# Nanobody variants against ubiquitin-conjugating enzyme E2 Z

The target, ubiquitin-conjugating enzyme E2 Z from an Opitutae bacterium: MSKNAAKRIMQKDMKVIQTMDLQDMGIHIEFNEENIQQAVAMIIGPKDSVYSNGVLFFKITFPNDYPFSPPKVSYISRGSNRIHPNLYTGYAKDNYLGKVCLSILGTWSGPSWTTIMDVSSVLISIQSLLDNNPLDHEPGFSGKITPTHTSYKKVVEYEKYKTLIIKNIFDIPEEFMCFKGLIEEHYDKCKHEISDSLKDKKNINVTTSVYRINSTLNYEYICNKLKI

The starting nanobody: QVQLQESGGGLVQAGGSLRLSCAASGSDFSKLLMGWYRQAPGKQRELVAVIYREHTSYADSVKGRFTISRDNAKNTVYLQMDSLRPEDTAVYYCNALVFYQDVPQYWGQGTQVTVSS

Modelled complex:
Amino acid sequence: MSKNAAKRIMQKDMKVIQTMDLQDMGIHIEFNEENIQQAVAMIIGPKDSVYSNGVLFFKITFPNDYPFSPPKVSYISRGSNRIHPNLYTGYAKDNYLGKVCLSILGTWSGPSWTTIMDVSSVLISIQSLLDNNPLDHEPGFSGKITPTHTSYKKVVEYEKYKTLIIKNIFDIPEEFMCFKGLIEEHYDKCKHEISDSLKDKKNINVTTSVYRINSTLNYEYICNKLKI
Amino acid sequence: QVQLQESGGGLVQAGGSLRLSCAASGSDFSKLLMGWYRQAPGKQRELVAVIYREHTSYADSVKGRFTISRDNAKNTVYLQMDSLRPEDTAVYYCNALVFYQDVPQYWGQGTQVTVSS
């Protein structure tokens, strides 16, 4: 059974990743050489989103009955505030691994996993959630423009700089060091854009009832860390 | 609900060209990751080309010969196939490749492409 999962990964998933050229989309995956049913992934936040230029890390475990069951995917949260309704903050009780909520993973309502899907389906779906209106993905908040939506977006933008850029680019977790070269290349290409985007940012305090956030968005700290 | 209809297949001599169309109805097509697949007799369905935002990519076997494009005003994705070879003979399908909460997966009946030597 595990040989069948590994065979499927090698014969389909890896081929589809190459054909789609996920790397050109800002999606990178590395399979464990000793056990290809374990993988790590890196996703670059899309340019037209509040996550732009941010780096997100994921762990992937393929079940022994793959592809009849979906992969298990965990988000590696490096901050205290939830950055997306579908990407949970990881806590000590969960070994700091955050839940990824997608219907095709069986962690959300909606269309289920099918055997014709592969890991690229999952990674592209995650990147597609990263847009400019993150609270729209929370049940009960879709299609609205409220002070809560605006406040949450400010928190997410700050966490992009604090966690997805500063921590993930300059303090890469050991399990993700395989991406170091790609991360350095990415930052070299976008560092001036990041600097420009911080130009008029000021420290503010934000409180929002969604996820019970009470945070100081300390942009002086961000600029200091990025030597701007 | 998105419904997809493939068309444009047919019989063509080796070295010839065909243009396949995939018309979508029911929702905003421009935000979907769209792909063309093909399935030859006795073989598994394989991904041939992808279009998503400004990104296009192709299987090695068709790179340089096939071009995927999109006309958002017509809700249509195209596959221009040039320099066709007998090994390109297959049923060609289009589909949406992004599977999150509100995007159901649909397969059409496909369109037959036959390339004679």
């Amino acid at each position: 059974m595990s040989k069948n999962a590994a065979k499927r990964i090698m014969q389909k998933d890896m081929k589809v990743i190459q054909t789609m050229d996920l790397q050109d989309m800002g999606i990178h995956i590395e399979f464990n050489e000793e056990n290809i049913q374990q993988a790590v992934a890196m996703i670059i936040g899309p340019k037209d989103s509040v996550y732009s230029n941010g780096v997100l890390f994921f762990k992937i475990t393929f079940p022994n009955d793959y592809p009849f069951s979906p992969p298990k995917v965990s988000y590696i949260s490096r901050g205290s505030n939830r950055i997306h309704p579908n990407l949970y903050t990881g806590y000590a009780k969960d070994n700091y691994l955050g839940k990824v909520c997608l219907s095709i993973l069986g962690t959300w309502s909606g269309p289920s996993w099918t055997t014709i899907m592969d890991v690229s389906s999952v990674l592209i779906s995650i990147q597609s959630l990263l847009d400019n209106n993150p609270l729209d993905h929370e049940p009960g908040f879709s299609g609205k423009i409220t002070p809560t939506h605006t406040s949450y977006k400010k928190v997410v933008e700050y966490e992009k700089y604090k966690t997805l850029i500063i921590k993930n680019i300059f303090d890469i977790p050991e399990e993700f060091m395989c991406f170091k070269g790609l991360i350095e290349e990415h930052y070299d290409k976008c560092k001036h854009e990041i600097s420009d985007s911080l130009k008029d940012k000021k420290n503010i305090n934000v409180t929002t009832s969604v996820y019970r956030i009470n945070s100081t968005l300390n942009y002086e700290y961000i600029c200091n860390k990025l030597k701007i | 609900q998105v419904q997809l209809q493939e068309s444009g297949g047919g019989l063509v001599q080796a070295g010839g060209s065909l243009r396949l169309s995939c018309a979508a109805s029911g929702s905003d097509f421009s935000k979907l990751l769209m792909g063309w697949y093909r399935q030859a007799p006795g073989k598994q369905r394989e991904l041939v080309a992808v279009i998503y935002r400004e990104h296009t990519s192709y299987a090695d076997s068709v790179k340089g010969r096939f071009t995927i494009s999109r006309d958002n005003a017509k809700n249509t994705v195209y596959l221009q196939m040039d320099s066709l070879r007998p090994e390109d003979t297959a049923v060609y399908y289009c589909n949406a490749l992004v599977f999150y909460q509100d995007v159901p997966q649909y397969w059409g009946q496909g369109t037959q492409v036959t390339v004679s030597s």

Numbering is sequential along each chain, not an antibody scheme. The structures and binding effects described here, however plausible, are only predictions.

The site spans helices and loops of the target. From the binder's CDR2, Tyr52, His55 and Ser57 cover target Thr19, Met20, Asp24 and Met25, while Arg53 pairs with target Asp48. Binder Leu33 (CDR1) meets target Ile124, and binder Gln101 (CDR3) meets target Trp108. In the framework, Leu47 rests on target Thr19 and Met20, and Trp107 on target Ile116.

Each trial mutates the current lead, initially the starting nanobody.

## Trial 1: H55W and Q101L

Within the binder, H55W and Q101L together decrease predicted affinity. His55 hydrogen-bonds to target Asp24 and the Met20 backbone, and Gln101 lies against target Trp108. The variant cannot be placed reliably, and neither mutation can be blamed alone.

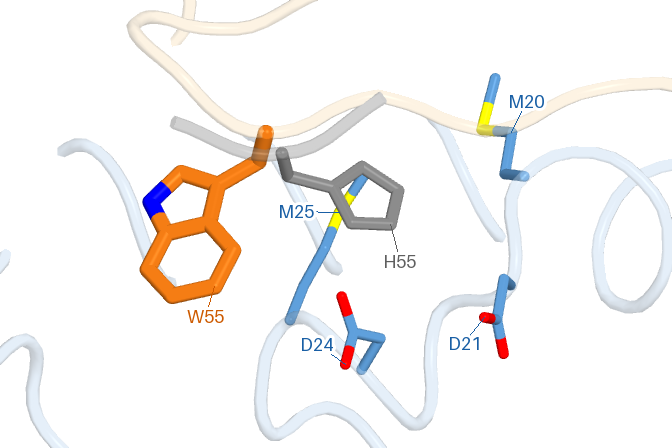
H55W overlaid on the earlier pose, with the old side chain gray, the new one orange, and target Met20, Asp21, Asp24 and Met25 blue. Each close-up shows one of several predicted models, with close polar atoms joined by dashes; the description keeps to bonds found in a majority of the models.

## Trial 2: H55V

It would seem that H55V leaves predicted affinity lower. The new pose is uncertain, but valine's side chain cannot replace histidine's hydrogen bonds, a likely reason for the loss.

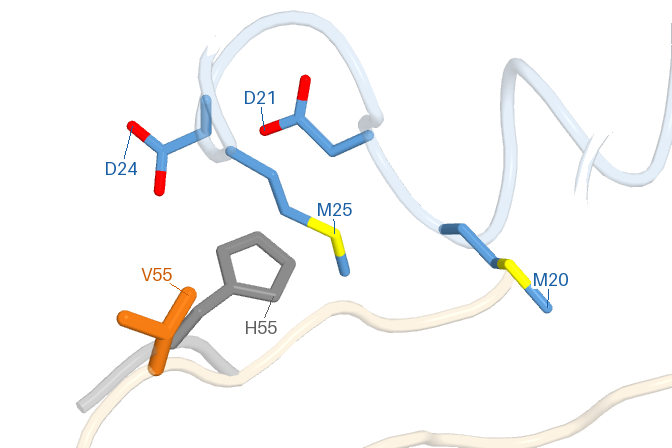
H55V overlaid on the earlier pose, beside target Met20, Asp24 and Met25.

## Trial 3: S57M and Y58F

Modelled binding by the S57M and Y58F variant trails that of the current lead. Ser57 hydrogen-bonds to the target backbone at Thr19 and Met20, whereas Tyr58 only grazes Thr19. Losing the serine hydroxyl may be the cost, though the mutations come together and yield no dependable structure.

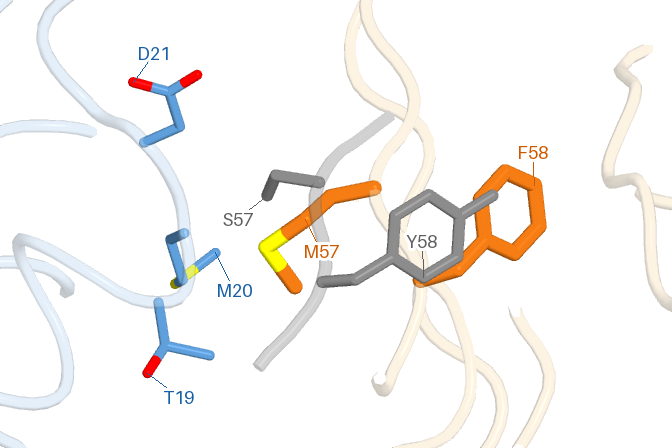
S57M and Y58F near target Thr19, Met20 and Asp21.

## Trial 4: F99H and Y100G

F99H and Y100G, placed in the current lead, shift predicted binding favorably. The old aromatic residues only brush target Ser125 and His137, respectively. Now His99 packs against target Ser128, and the Gly100 backbone hydrogen-bonds to that serine. Binder Gln101 also gains hydrogen bonds to target Ser103 and His137.

Glycine's flexibility may let CDR3 settle closer, but the two effects are not separated. Both mutations carry forward.

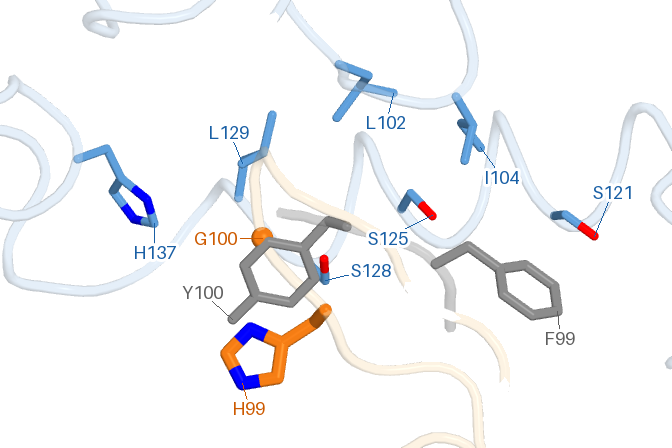
F99H and Y100G with target residues including Ser125, Ser128 and His137.

## Trial 5: R53D

The R53D change greatly decreases the binder's computed affinity. Arg53 forms a salt bridge with target Asp48. No clear pose emerges, but aspartate would presumably turn that attraction into repulsion between two negative charges.

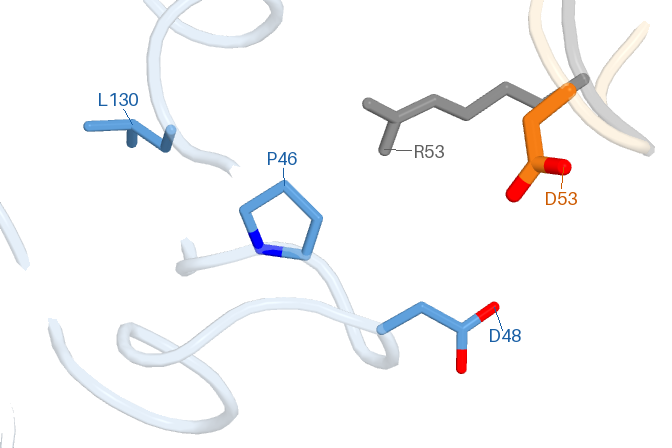
R53D near target Pro46, Asp48 and Leu130.

## Trial 6: Y52T and D102E

Y52T with D102E appears to leave predicted affinity much lower. Tyr52 leans on target Met25, while Asp102 skims target Ser103 and the loop from Trp108 to Pro111. Threonine offers less packing surface and glutamate needs more room. Either could matter, and the variant's geometry is unresolved.

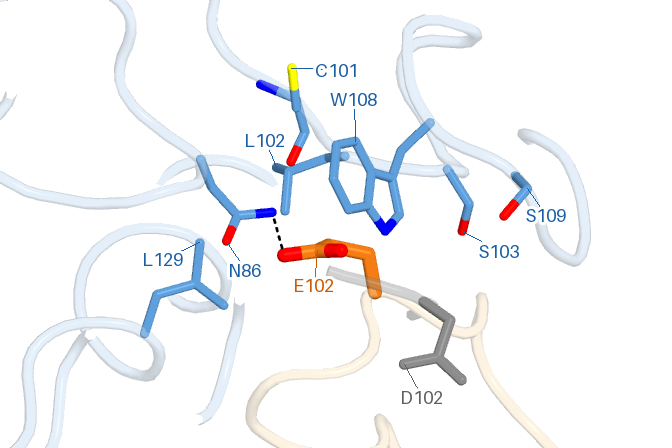
D102E with target residues including Ser103, Trp108 and Ser109.

## Trial 7: L33I

Predicted binding by the L33I variant falls far behind that of the current lead. Leu33 packs against target Ile124. Isoleucine is similarly hydrophobic but branches nearer the backbone, so shape may be decisive, although there is no trustworthy pose to confirm it.

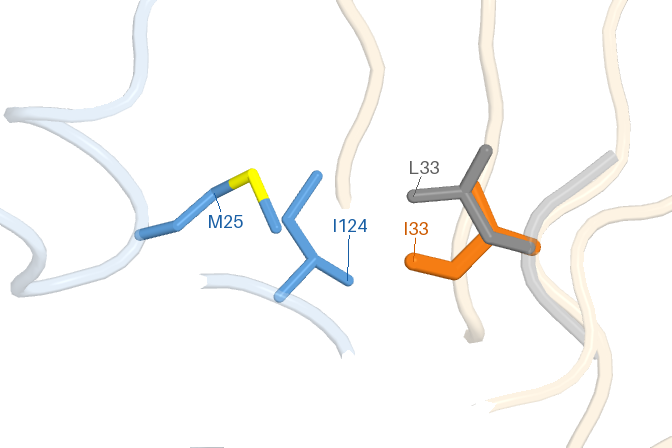
L33I overlaid on the earlier pose, beside target Met25 and Ile124.

## Trial 8: D102L

Introduced into the current lead, D102L shifts modelled binding sharply for the worse. Asp102's light contacts do not explain so large a loss, and the variant's placement is uncertain.

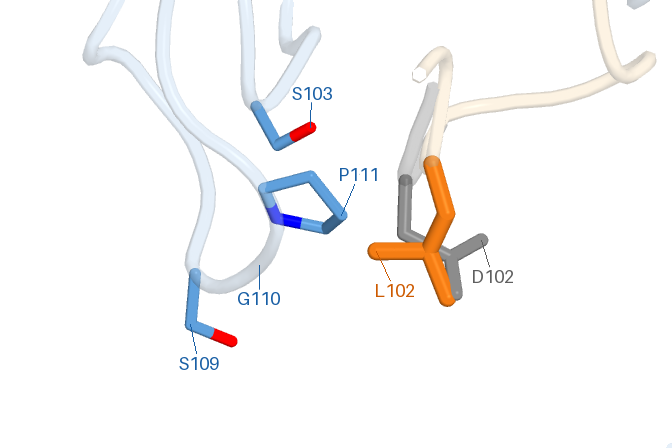
D102L near target Ser103, Ser109, Gly110 and Pro111.

## Trial 9: H55D

Within the binder, H55D strongly decreases expected affinity. Besides making its hydrogen bonds, His55 lies against target Asp21, Asp24 and Met25. The variant has no reliable pose, but a carboxylate probably suits this acidic patch poorly.

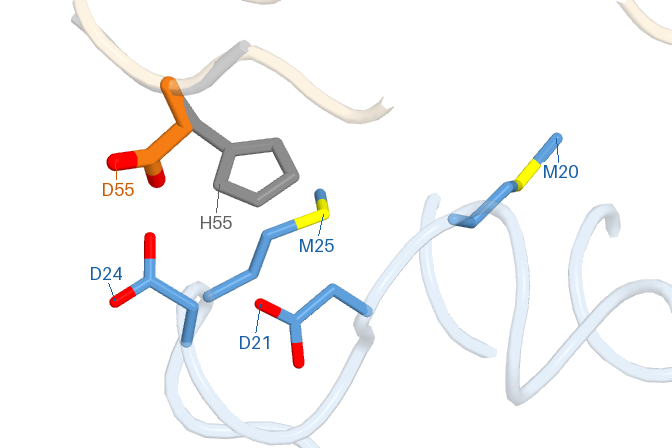
H55D overlaid on the earlier pose, beside target Met20, Asp21, Asp24 and Met25.

## Trial 10: H99L

It would seem that H99L leaves predicted affinity much higher. His99 packs against target Ser128, and leucine keeps that contact while also reaching target Ile124. Binder Gln101 exchanges its hydrogen bond to the target His137 side chain for one to target Asn86.

An aliphatic side chain plausibly fits beside the hydrophobic Ile124 better than a polar ring does. Leu99 joins the current lead.

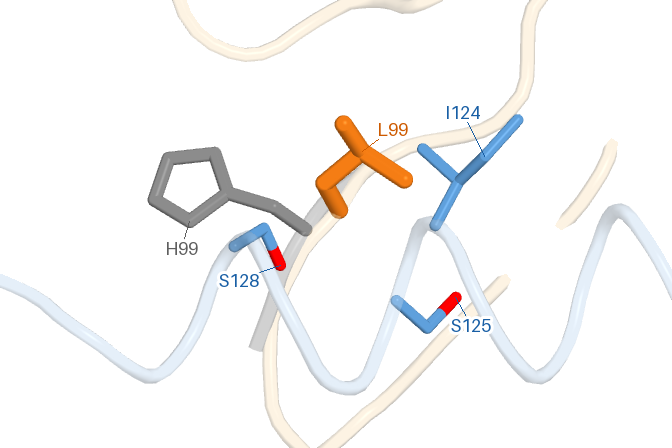
H99L near target Ile124, Ser125 and Ser128.

## Trial 11: R53V and L97S

Computed binding by the R53V and L97S variant trails that of the current lead by a wide margin. Valine cannot form the salt bridge to target Asp48, and serine has less surface than leucine to lay against target Ser121. The pose is unsettled, and each mutation's share is unknown.

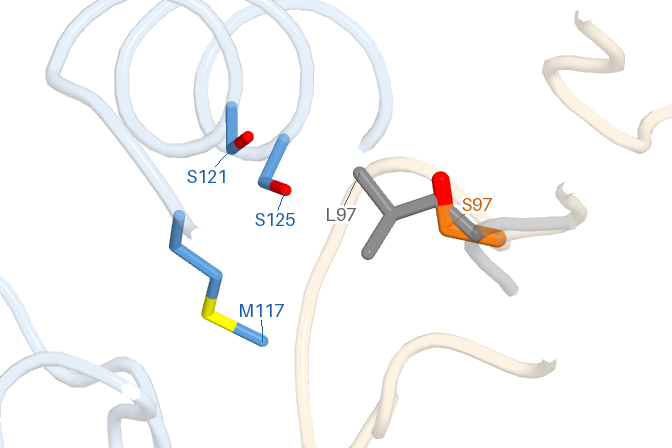
L97S overlaid on the earlier pose, beside target Met117, Ser121 and Ser125.

## Trial 12: Y52L and V103M

Y52L and V103M, placed in the current lead, cause a large unfavorable shift in predicted binding. Tyr52 covers target Met25, while Val103 contacts target Ile104 and hydrogen-bonds through its backbone to target Ser103. Both replacements stay hydrophobic but change shape, which may spoil either fit. No firm pose distinguishes these possibilities.

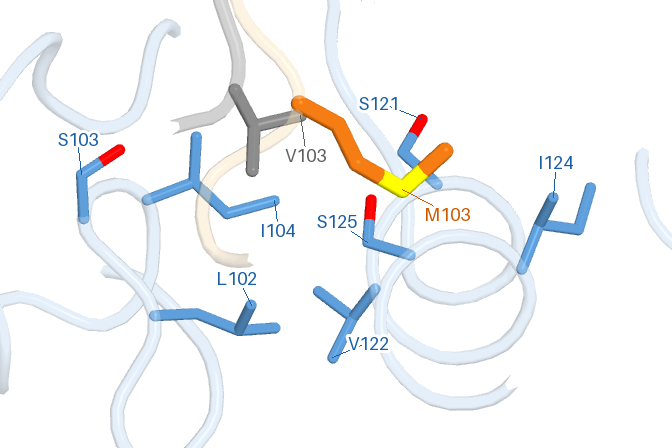
V103M overlaid on the earlier pose, with target residues including Ser103 and Ile104.

## Trial 13: D28I and Y58S

Together, D28I and Y58S increase the binder's predicted affinity. Position 28 makes no lasting target contact with either residue, and position 58 only grazes target Thr19 before and after. The contacts therefore leave the gain unexplained. Both mutations carry forward.

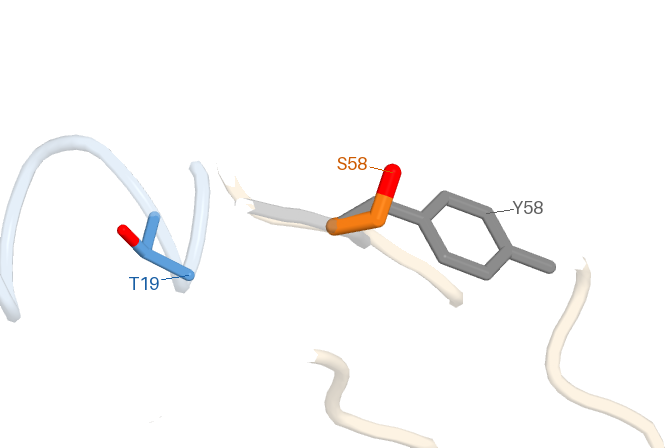
Y58S beside target Thr19.

## Trial 14: H55F and Q101D

H55F with Q101D appears to leave modelled affinity far lower. Phe55 still packs against target Asp24 and Met25 but lacks histidine's hydrogen bonds. Asp101 hydrogen-bonds to target Asn86, Ser103 and His137, though no longer to the His137 backbone.

Elsewhere in the binder, Leu47 and Leu97 lose packing while Tyr52 and Asp102 gain some. The missing bonds at position 55 are a plausible cause, consistent with H55V, but Q101D may contribute.

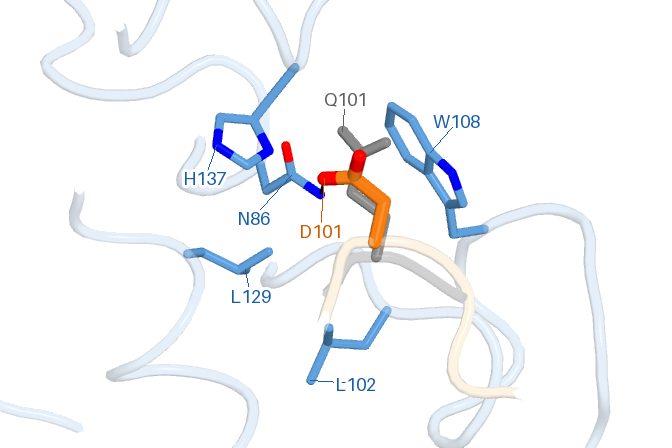
Q101D with target residues including Asn86, Trp108 and His137.

## Trial 15: M34V

Predicted binding by the M34V variant resembles that of the current lead. Neither side chain makes steady contact with the target, which may explain the tolerance. The current lead keeps Met34.

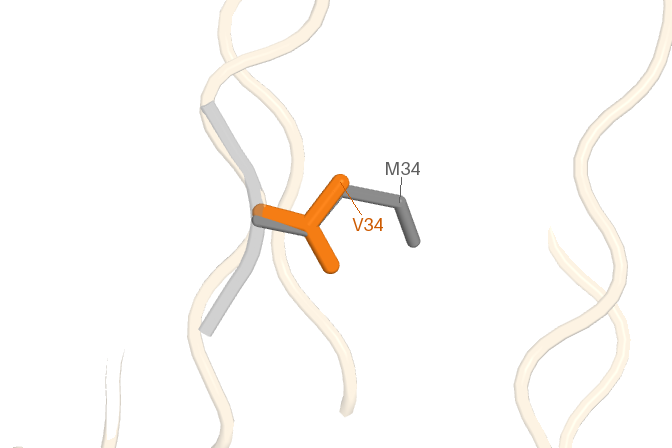
M34V, with no target residue close enough to draw.

## Trial 16: Q101R

Q101R, placed in the current lead, shifts computed binding steeply downward. Arginine keeps the hydrogen bonds to the target backbone at Ser103 and His137 but loses the one to Asn86. Binder Leu33 and Leu47 lose their packing, while Tyr37, Tyr52 and His55 gain contacts. The longer, charged side chain may be nudging the whole nanobody into a poorer fit.

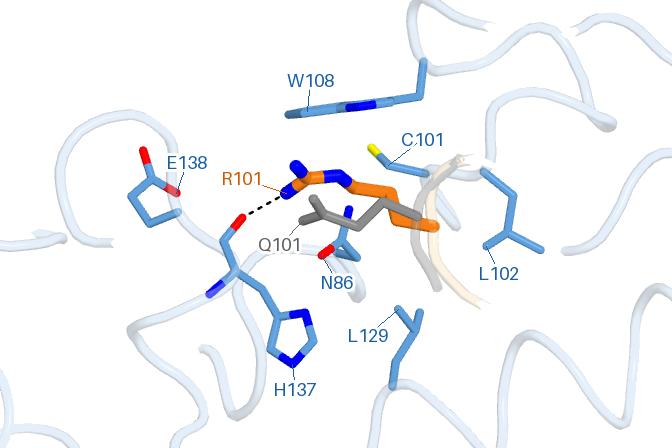
Q101R with target residues including Asn86, Trp108, His137 and Glu138.

## The final design

The best design comes from trial 13 and differs from the start by D28I, Y58S, F99L and Y100G. Its predicted binding is far better than the starting nanobody's, and its interface is modelled with confidence.

Its sequence: QVQLQESGGGLVQAGGSLRLSCAASGSIFSKLLMGWYRQAPGKQRELVAVIYREHTSSADSVKGRFTISRDNAKNTVYLQMDSLRPEDTAVYYCNALVLGQDVPQYWGQGTQVTVSS

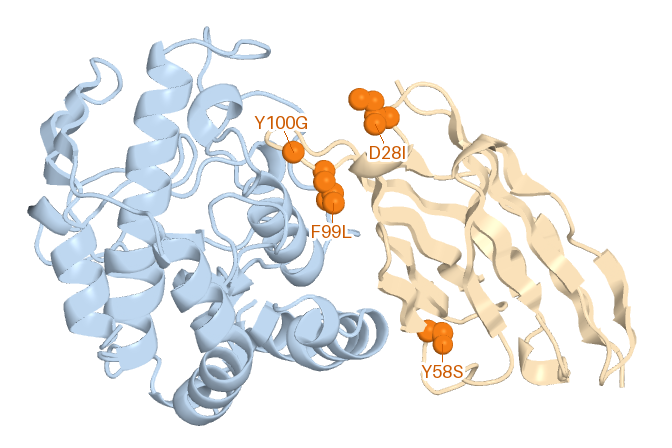
The final complex, with the target pale blue, the binder pale orange and the side chains that differ from the start as orange spheres.

## What this target wants from a binder

In CDR2, the predictions favor polar complementarity: a positive Arg53 opposite target Asp48, and a hydrogen-bonding His55 at target Asp24 and the Met20 backbone. An aromatic Tyr52 and a small, hydroxyl-bearing Ser57 also look worth keeping, although the evidence comes only from paired mutations.

Around target Ile124, the predictions favor leucine at binder positions 33 and 99, with Leu97 and Val103 packing nearby. The preferred CDR3 has glycine at 100, aspartate at 102 and a neutral, polar Gln101 that links target Asn86, Ser103 and His137.

The changes to avoid, by these predictions, are acidic residues at binder positions 53 and 55, hydrophobic replacements for His55 or Asp102, arginine at 101, and even the conservative exchange of Leu33 for isoleucine.